The target was a DUF2249 domain-containing protein from Ignavibacteriota, possibly just one domain of it.

Target sequence: MTFTAPEWVKENKTAFEYDAQLDLMKGIHPLNFVLSKMEELQSDEIFVLKTGFVPQPLIDKMNELGYQTFTEVVSTSLFHTYIKK

Starting nanobody, numbered sequentially along the chain: EVQLVESGGGLVQPGGSLRLSCAASGRTDRVTFMGWYRQAPGKGRELVAGIIVGQNATGYADSVKGRFTISRDNAKNTLYLQMNSLRPEDTAVYYCAFAVPIGGGLFAPSKIYWGQGTLVTVSS

Modelled complex:
Amino acid sequence: MTFTAPEWVKENKTAFEYDAQLDLMKGIHPLNFVLSKMEELQSDEIFVLKTGFVPQPLIDKMNELGYQTFTEVVSTSLFHTYIKK
Amino acid sequence: EVQLVESGGGLVQPGGSLRLSCAASGRTDRVTFMGWYRQAPGKGRELVAGIIVGQNATGYADSVKGRFTISRDNAKNTLYLQMNSLRPEDTAVYYCAFAVPIGGGLFAPSKIYWGQGTLVTVSS
């Protein structure tokens, strides 16, 4: 799958990748982990969140906190959400 | 609940065009993803084109990019797939799908609603 991504997605390096699918199956709530990693993130770096669905409530929360986001579908059951300061 | 009904499939010669429609009804205000999928005989169902609703971003499988266009008409609650320059390998049952979060959690999973499918046959 190919989406037209914003320039910042391809121009900045990925510092962290997190596949949340297994933790969510176990009932682990990953929000605190994501927030902690976002605090560590540099302004020219990207956090990539991997889920089996569009995590719209999380996306809304990240935007509310002032982060930039972009979500794409990679395959039938895999979504990537890119998050930047 | 969301109900989806596809239409517009049929028999067409190579190089031809078709426009698929997906009429949606029910609770569509929380839809986060809309997609067209296809399943050829003996193959798994594959995503062909999709829209990430909250960012109005569209994407295409490499095999259809430049030939297919996904679009929507919010007033008619309808999703479209314009298929141009059709090839025999595009022959498949085409399905539309809408994804809706189940619940209010920040990591709420989605339920996917499917249409019944519409057959597209590209053949001489």
């Amino acid at each position: 799958m190919t989406f037209t991504a914003p320039e910042w997605v391809k121009e900045n390096k990925t510092a962290f990748e997190y596949d949340a699918q297994l933790d969510l199956m176990k009932g682990i709530h990953p929000l605190n982990f994501v927030l902690s990693k976002m605090e560590e993130l540099q302004s020219d770096e990207i956090f990539v969140l991997k889920t089996g669905f569009v995590p719209q409530p999380l996306i809304d929360k990240m935007n509310e906190l002032g982060y930039q986001t972009f979500t794409e579908v990679v395959s039938t059951s895999l979504f990537h959400t890119y998050i930047k300061k | 609940e969301v109900q989806l009904v596809e239409s517009g499939g049929g028999l067409v010669q190579p190089g031809g065009s078709l426009r698929l429609s997906c009429a949606a009804s029910g609770r569509t205000d929380r839809v986060t993803f809309m997609g067209w999928y296809r399943q050829a005989p003996g193959k798994g169902r594959e995503l062909v084109a999709g829209i990430i609703v909250g960012q109005n971003a569209t994407g295409y499988a490499d095999s259809v990019k430049g030939r297919f266009t996904i679009s929507r008409d919010n007033a008619k609650n309808t999703l479209y797939l314009q298929m141009n320059s059709l090839r025999p390998e595009d022959t498949a049952v085409y399905y539309c799908a809408f994804a809706v979060p189940i619940g209010g959690g920040l990591f709420a999973p989605s339920k996917i609603y499917w249409g019944q499918g519409t057959l597209v046959t590209v053949s001489s």

Nothing was tested at the bench, so every structure and every change in binding is a model's prediction.

## Candidate 1

Once the binder took T to I at position 32, G to R at 50 and S to I at 110, its predicted grip was far looser than that of the reference, our starting design. T32 in CDR1 had rested against the target's V54 and Q56, while G50 and S110 only grazed the target. The variant could not be placed reliably. Perhaps arginine found no room beside the target's M1 and F3, but any of the three could have been responsible.

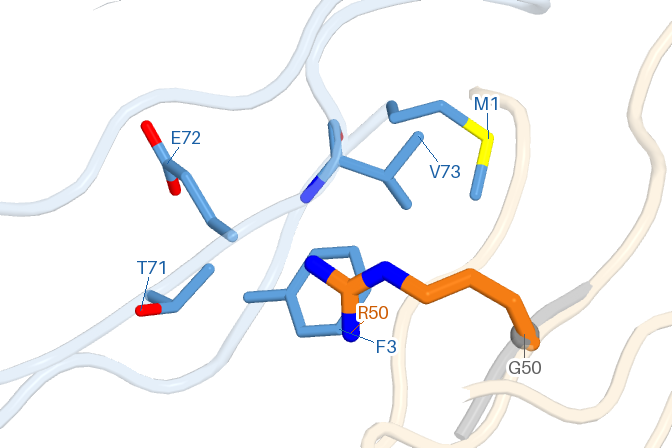
G to R at binder position 50, overlaid on the earlier pose near target M1, F3 and V73, with the old side chain gray, the new one orange and target residues blue. Dashes in these pictures mark polar contacts in a single prediction; the discussion ignores those that don't recur across predictions.

## Candidate 2

When F to I at position 33, T to I at 58 and G to D at 105 were introduced, predicted binding was greatly weakened, and the reference stood. The binder's F33 had lain against V73 and F79 on the target's strands, whereas the other two made only glancing contact. No trustworthy complex emerged. Isoleucine may have covered that hydrophobic patch less well than a ring.

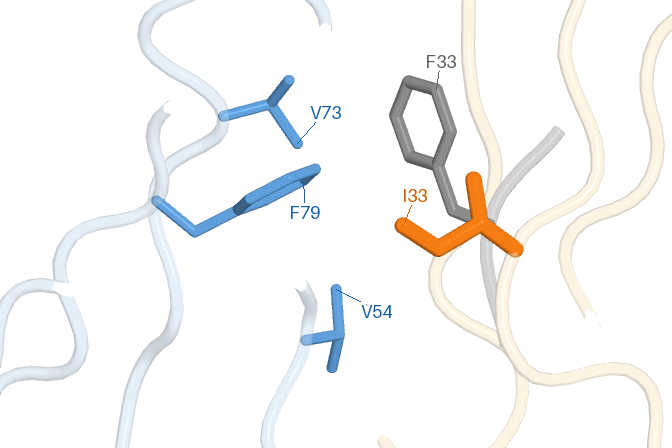
F to I at binder position 33, near target V54, V73 and F79.

## Candidate 3

Basically, A to L at position 99 and S to P at 110 pushed predicted binding sharply downward, so neither was kept. In CDR3, position 99 made no lasting contact either way. The new proline settled against the target's F53, but the binder's P109 lost that same ring and its F107 lost target L31. Consecutive prolines may have bent the loop out of shape.

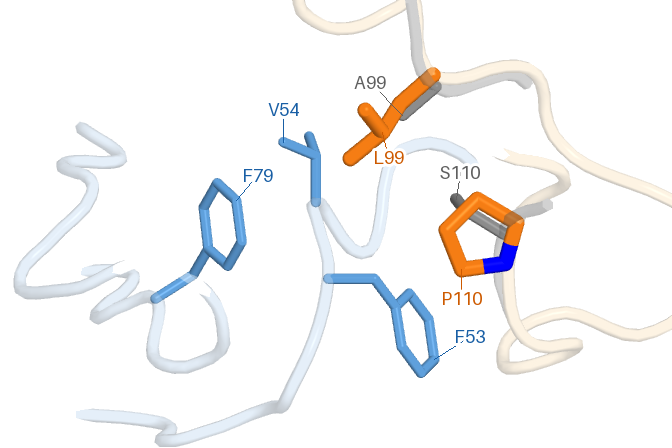
S to P at binder position 110 and A to L at 99, with target F53, V54 and F79.

## Candidate 4

T to W at position 58 and G to F at 59 left the modelled hold far looser than the reference's. These CDR2 residues had skimmed the target's N-terminus around T2 and F3. With both enlarged, the model found no convincing placement, plausibly because two aromatic rings crowded that segment.

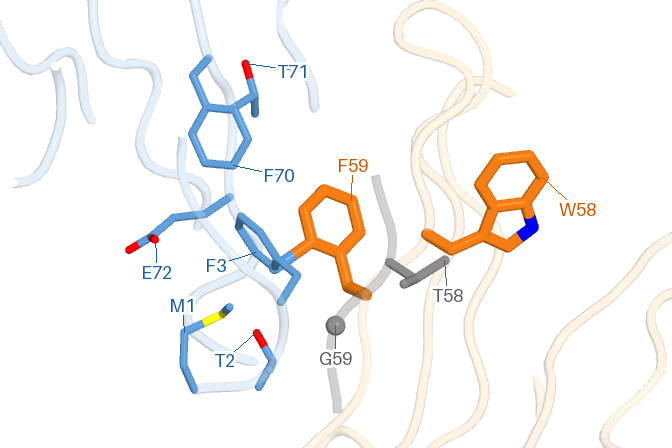
G to F at binder position 59 and T to W at 58, near target M1, T2 and F3.

## Candidate 5

With G to M at position 54 and Q to V at 55, the binder was expected to grip far more loosely, and the reference stayed. Its G54 had brushed target Q56, while its Q55 lay against target F70 and T71 and hydrogen-bonded to the T71 backbone. The variant's pose was uncertain. Valine's side chain cannot make that bond, which may have been part of the cost.

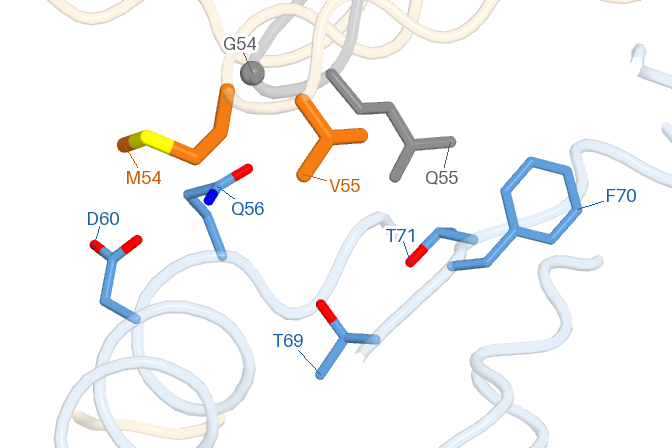
Q to V at binder position 55 and G to M at 54, near target Q56, F70 and T71.

## Candidate 6

When T to K at position 58 and G to R at 59 went into the reference, computed binding was severely weakened, and both were dropped. Light contact with the target's N-terminus gave way to a complex too uncertain to read. Long, charged side chains failed here as aromatic ones had, suggesting that size was the shared problem.

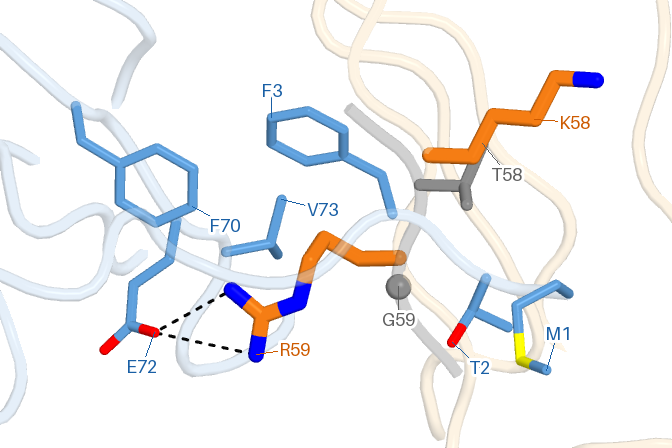
G to R at binder position 59 and T to K at 58, near target M1, T2 and F3.

## Candidate 7

P to T at position 109 and S to N at 110 moved predicted binding downward, so the reference held. The binder's P109 had sat against target F53. Threonine hardly reached it, though the new asparagine did. Meanwhile, binder L106 lost its backbone hydrogen bond to target L58, F107 lost target L31, and framework K65 lost target T2. Proline's rigidity may have been holding CDR3 in place.

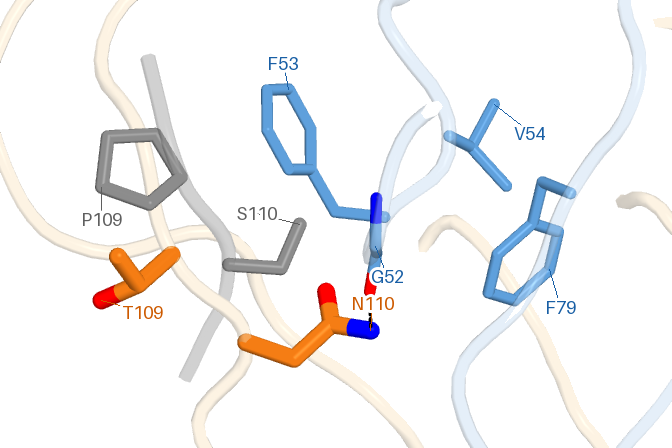
S to N at binder position 110 and P to T at 109, near target G52, F53 and V54.

## Candidate 8

A to S at position 57 and F to L at 107 left the predicted hold tighter, and this became the reference. Serine made less contact with target F3 than alanine had. At the CDR3 tip, leucine kept the target's L24, P30 and L58 but gave up L31 and L49, while binder F33 gained target V54. Mostly the interface thinned, so the contacts did not readily explain the gain.

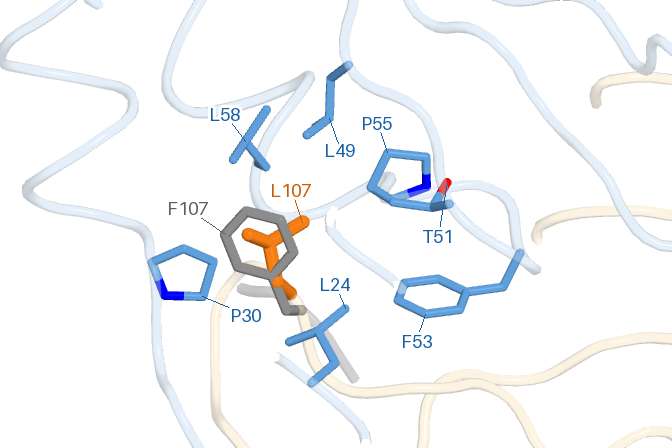
F to L at binder position 107, among target L24, P30, L49 and L58.

## Candidate 9

Once G to P at position 105 and S to Y at 110 were made, the predicted grip was looser, and we kept the reference. Proline, like glycine, only grazed target P57. Tyrosine reached the target's G52 and F53 and hydrogen-bonded to the G52 backbone. But binder L106 shifted toward target H29, losing both its side-chain contact and its backbone bond with L58. The new contacts apparently did not repay that loss.

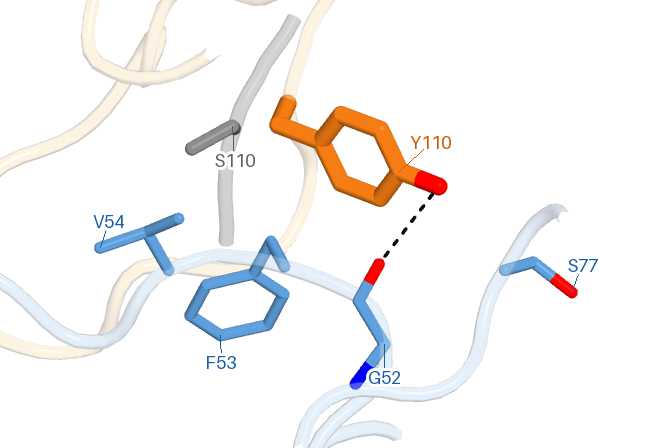
S to Y at binder position 110, near target G52, F53 and V54.

## Candidate 10

When I to Y at position 52 and A to S at 108 were introduced, modelled binding fell far below the reference, and both were discarded. The binder's I52 had nestled among the target's F3, V54 and F79, while A108 just brushed F53. No dependable pose remained. A larger ring with a polar tip probably suited that hydrophobic cluster poorly, though it was not tried alone.

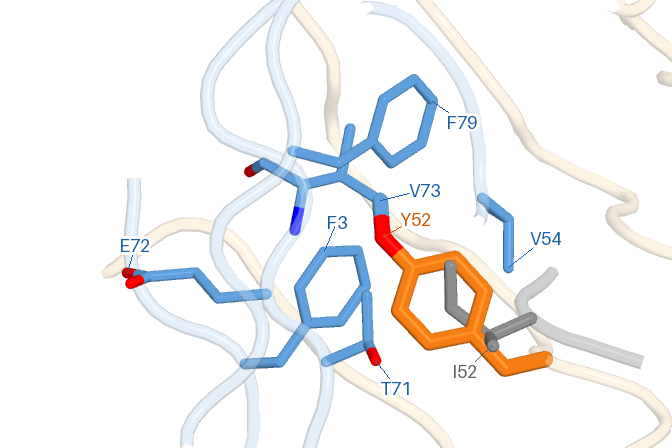
I to Y at binder position 52, among target F3, V54, T71 and F79.

## Candidate 11

Basically, S to A at position 57 and L to F at 106 sent predicted binding downward, leaving the reference in place. Alanine restored contact with target F3. Phenylalanine kept leucine's target partners, L31, P57, L58 and K61, along with the backbone bond, and binder L107 gained target P55. Nothing in these contacts accounted for the decline.

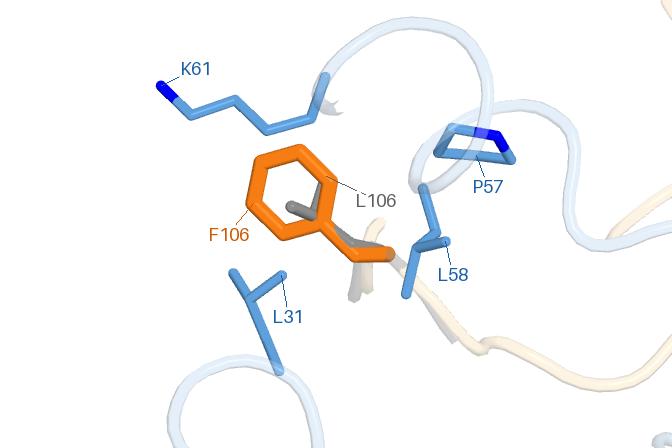
L to F at binder position 106, beside target L31, P57, L58 and K61.

## Candidate 12

G to N at position 54, L to Y at 106 and L to F at 107 tightened the computed hold, giving us a new reference. Asparagine hydrogen-bonded to target Q56, which glycine had only skimmed. Tyrosine kept leucine's contacts with the target's helices, and the restored F107 recovered target L31 and L49, although binder F33 and I52 lost V54. The new bond and the better-filled pocket may both have helped.

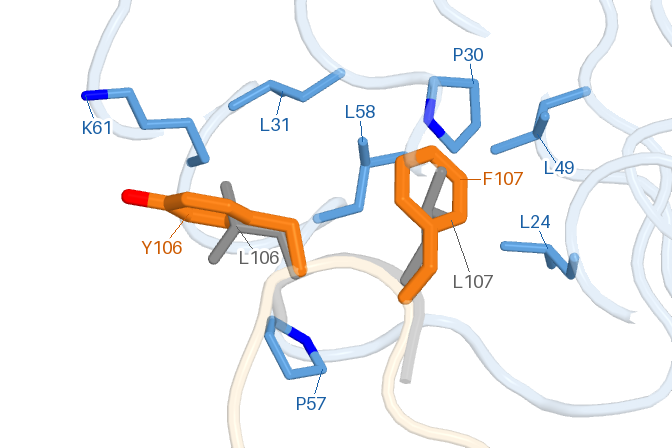
L to F at binder position 107 and L to Y at 106, with target L24, P30, L31, L49, L58 and K61.

## Candidate 13

With Y to Q at position 106 and A to W at 108, the binder was predicted to grip far more loosely than the reference, which stood. Glutamine kept target L31 and the backbone bond, but no longer lay against P57, L58 or K61. Tryptophan added little at target F53, and binder F107 traded target L31 for P55. A flexible, polar side chain seemed a poor replacement for the ring.

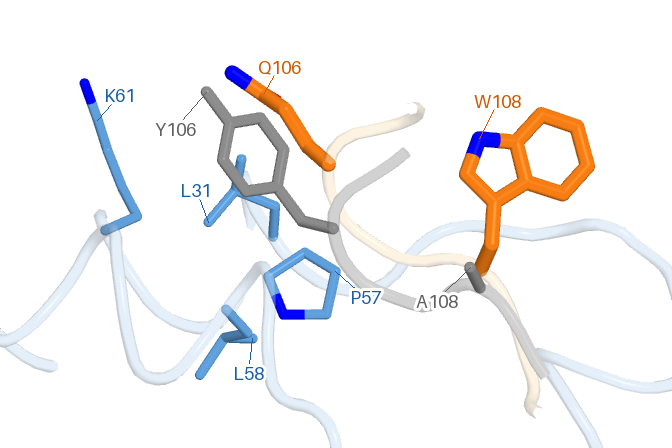
Y to Q at binder position 106 and A to W at 108, with target L31, P57, L58 and K61.

## Candidate 14

When G to V at position 50 was introduced with Y to Q at 106, predicted binding was greatly weakened, and neither was retained. Valine gained firmer contact with the target's M1, F3 and V73, but nearby binder I52 lost T71 and F79, perhaps pushed aside. Glutamine this time gave up only target K61. Its part in two large drops cast suspicion on it without isolating it.

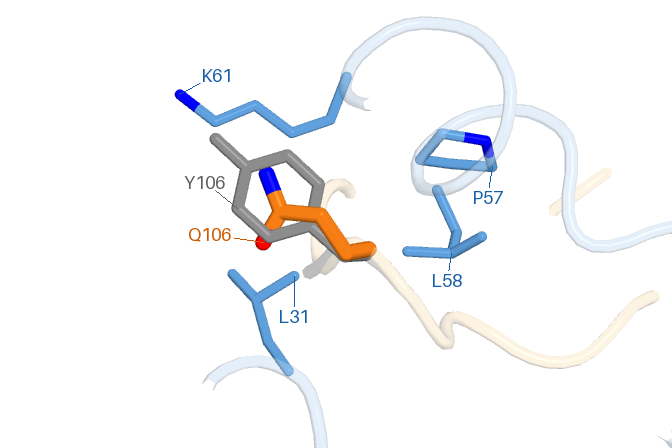
Y to Q at binder position 106, beside target L31, P57, L58 and K61.

## Candidate 15

G to F at position 59 and A to R at 108 drove expected binding downward, so the reference remained. Arginine, like alanine, scarcely met target F53. Phenylalanine reached target V73, but framework L47 lost M1 and V73, and binder I52 lost F3 while gaining V54 and E72. The ring seemed to displace existing contacts around the target's N-terminus.

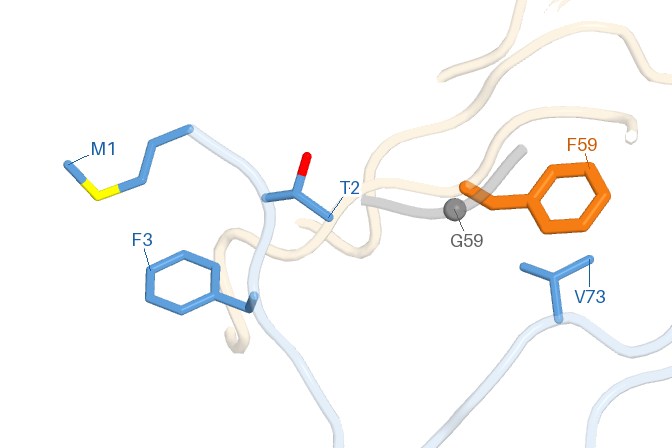
G to F at binder position 59, near target M1, T2, F3 and V73.

## Candidate 16

P to Q at position 101 and I to D at 112 left the predicted hold tighter, and both were carried forward. Neither original CDR3 residue had made lasting contact with the target. Glutamine now lay against target P57, while aspartate still made no persistent contact. Binder I52 gained target E72, and T32 lost Q56. The gain might have come from the new contacts or from a change in the loop's shape.

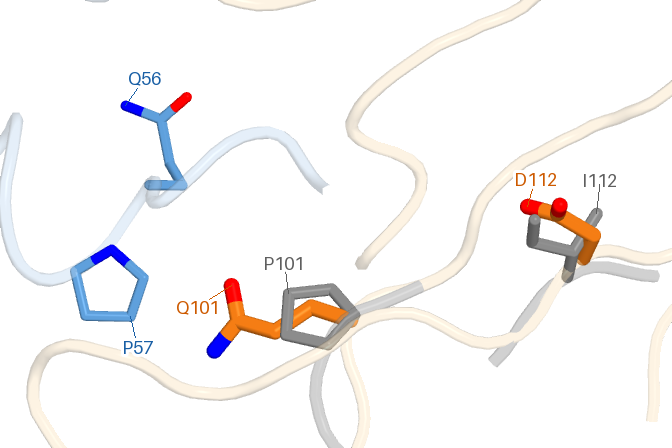
P to Q at binder position 101 and I to D at 112, with target Q56 and P57.

## What the target wanted

Candidate 16 was the best design overall, predicted to bind far better than the start. It carried G to N at position 54, A to S at 57, P to Q at 101, L to Y at 106 and I to D at 112.

Final sequence: EVQLVESGGGLVQPGGSLRLSCAASGRTDRVTFMGWYRQAPGKGRELVAGIIVNQNSTGYADSVKGRFTISRDNAKNTLYLQMNSLRPEDTAVYYCAFAVQIGGGYFAPSKDYWGQGTLVTVSS

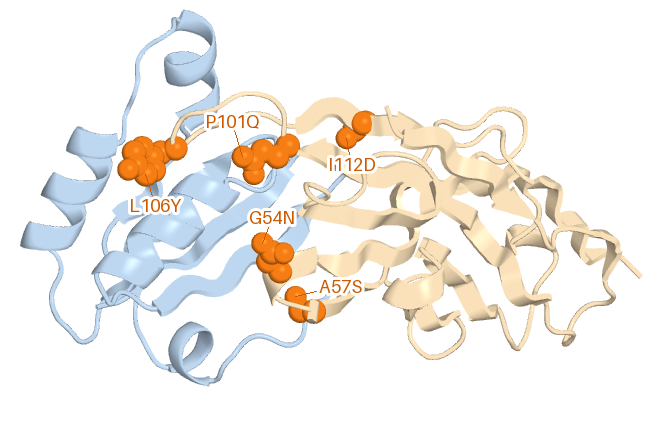
The final complex, with the target pale blue, the binder pale orange and side chains that differ from the start as orange spheres.

On the helical side of the target, the predictions favored hydrophobic bulk at the CDR3 tip. That meant tyrosine or leucine at binder position 106, backbone-bonded to target L58, and phenylalanine or leucine at 107, against target L24, P30 and L58. Nearby, the binder's P109 met target F53 and its Q101 met P57.

On the strands, they favored keeping binder F33 over target V73 and F79, and binder I52 against F3 and F79. Amide side chains supplied hydrogen bonds, from binder N54 to target Q56 and from binder Q55 to the T71 backbone. Framework L47, Y60, D62 and K65 held the target's N-terminus.

They disfavored larger residues at binder positions 50, 58, 59, 108 and 110, and glutamine at 106. Those substitutions always came with others, so the individual verdicts remained inferences. The recurring lesson was to avoid adding a contact at the expense of those already holding the interface together.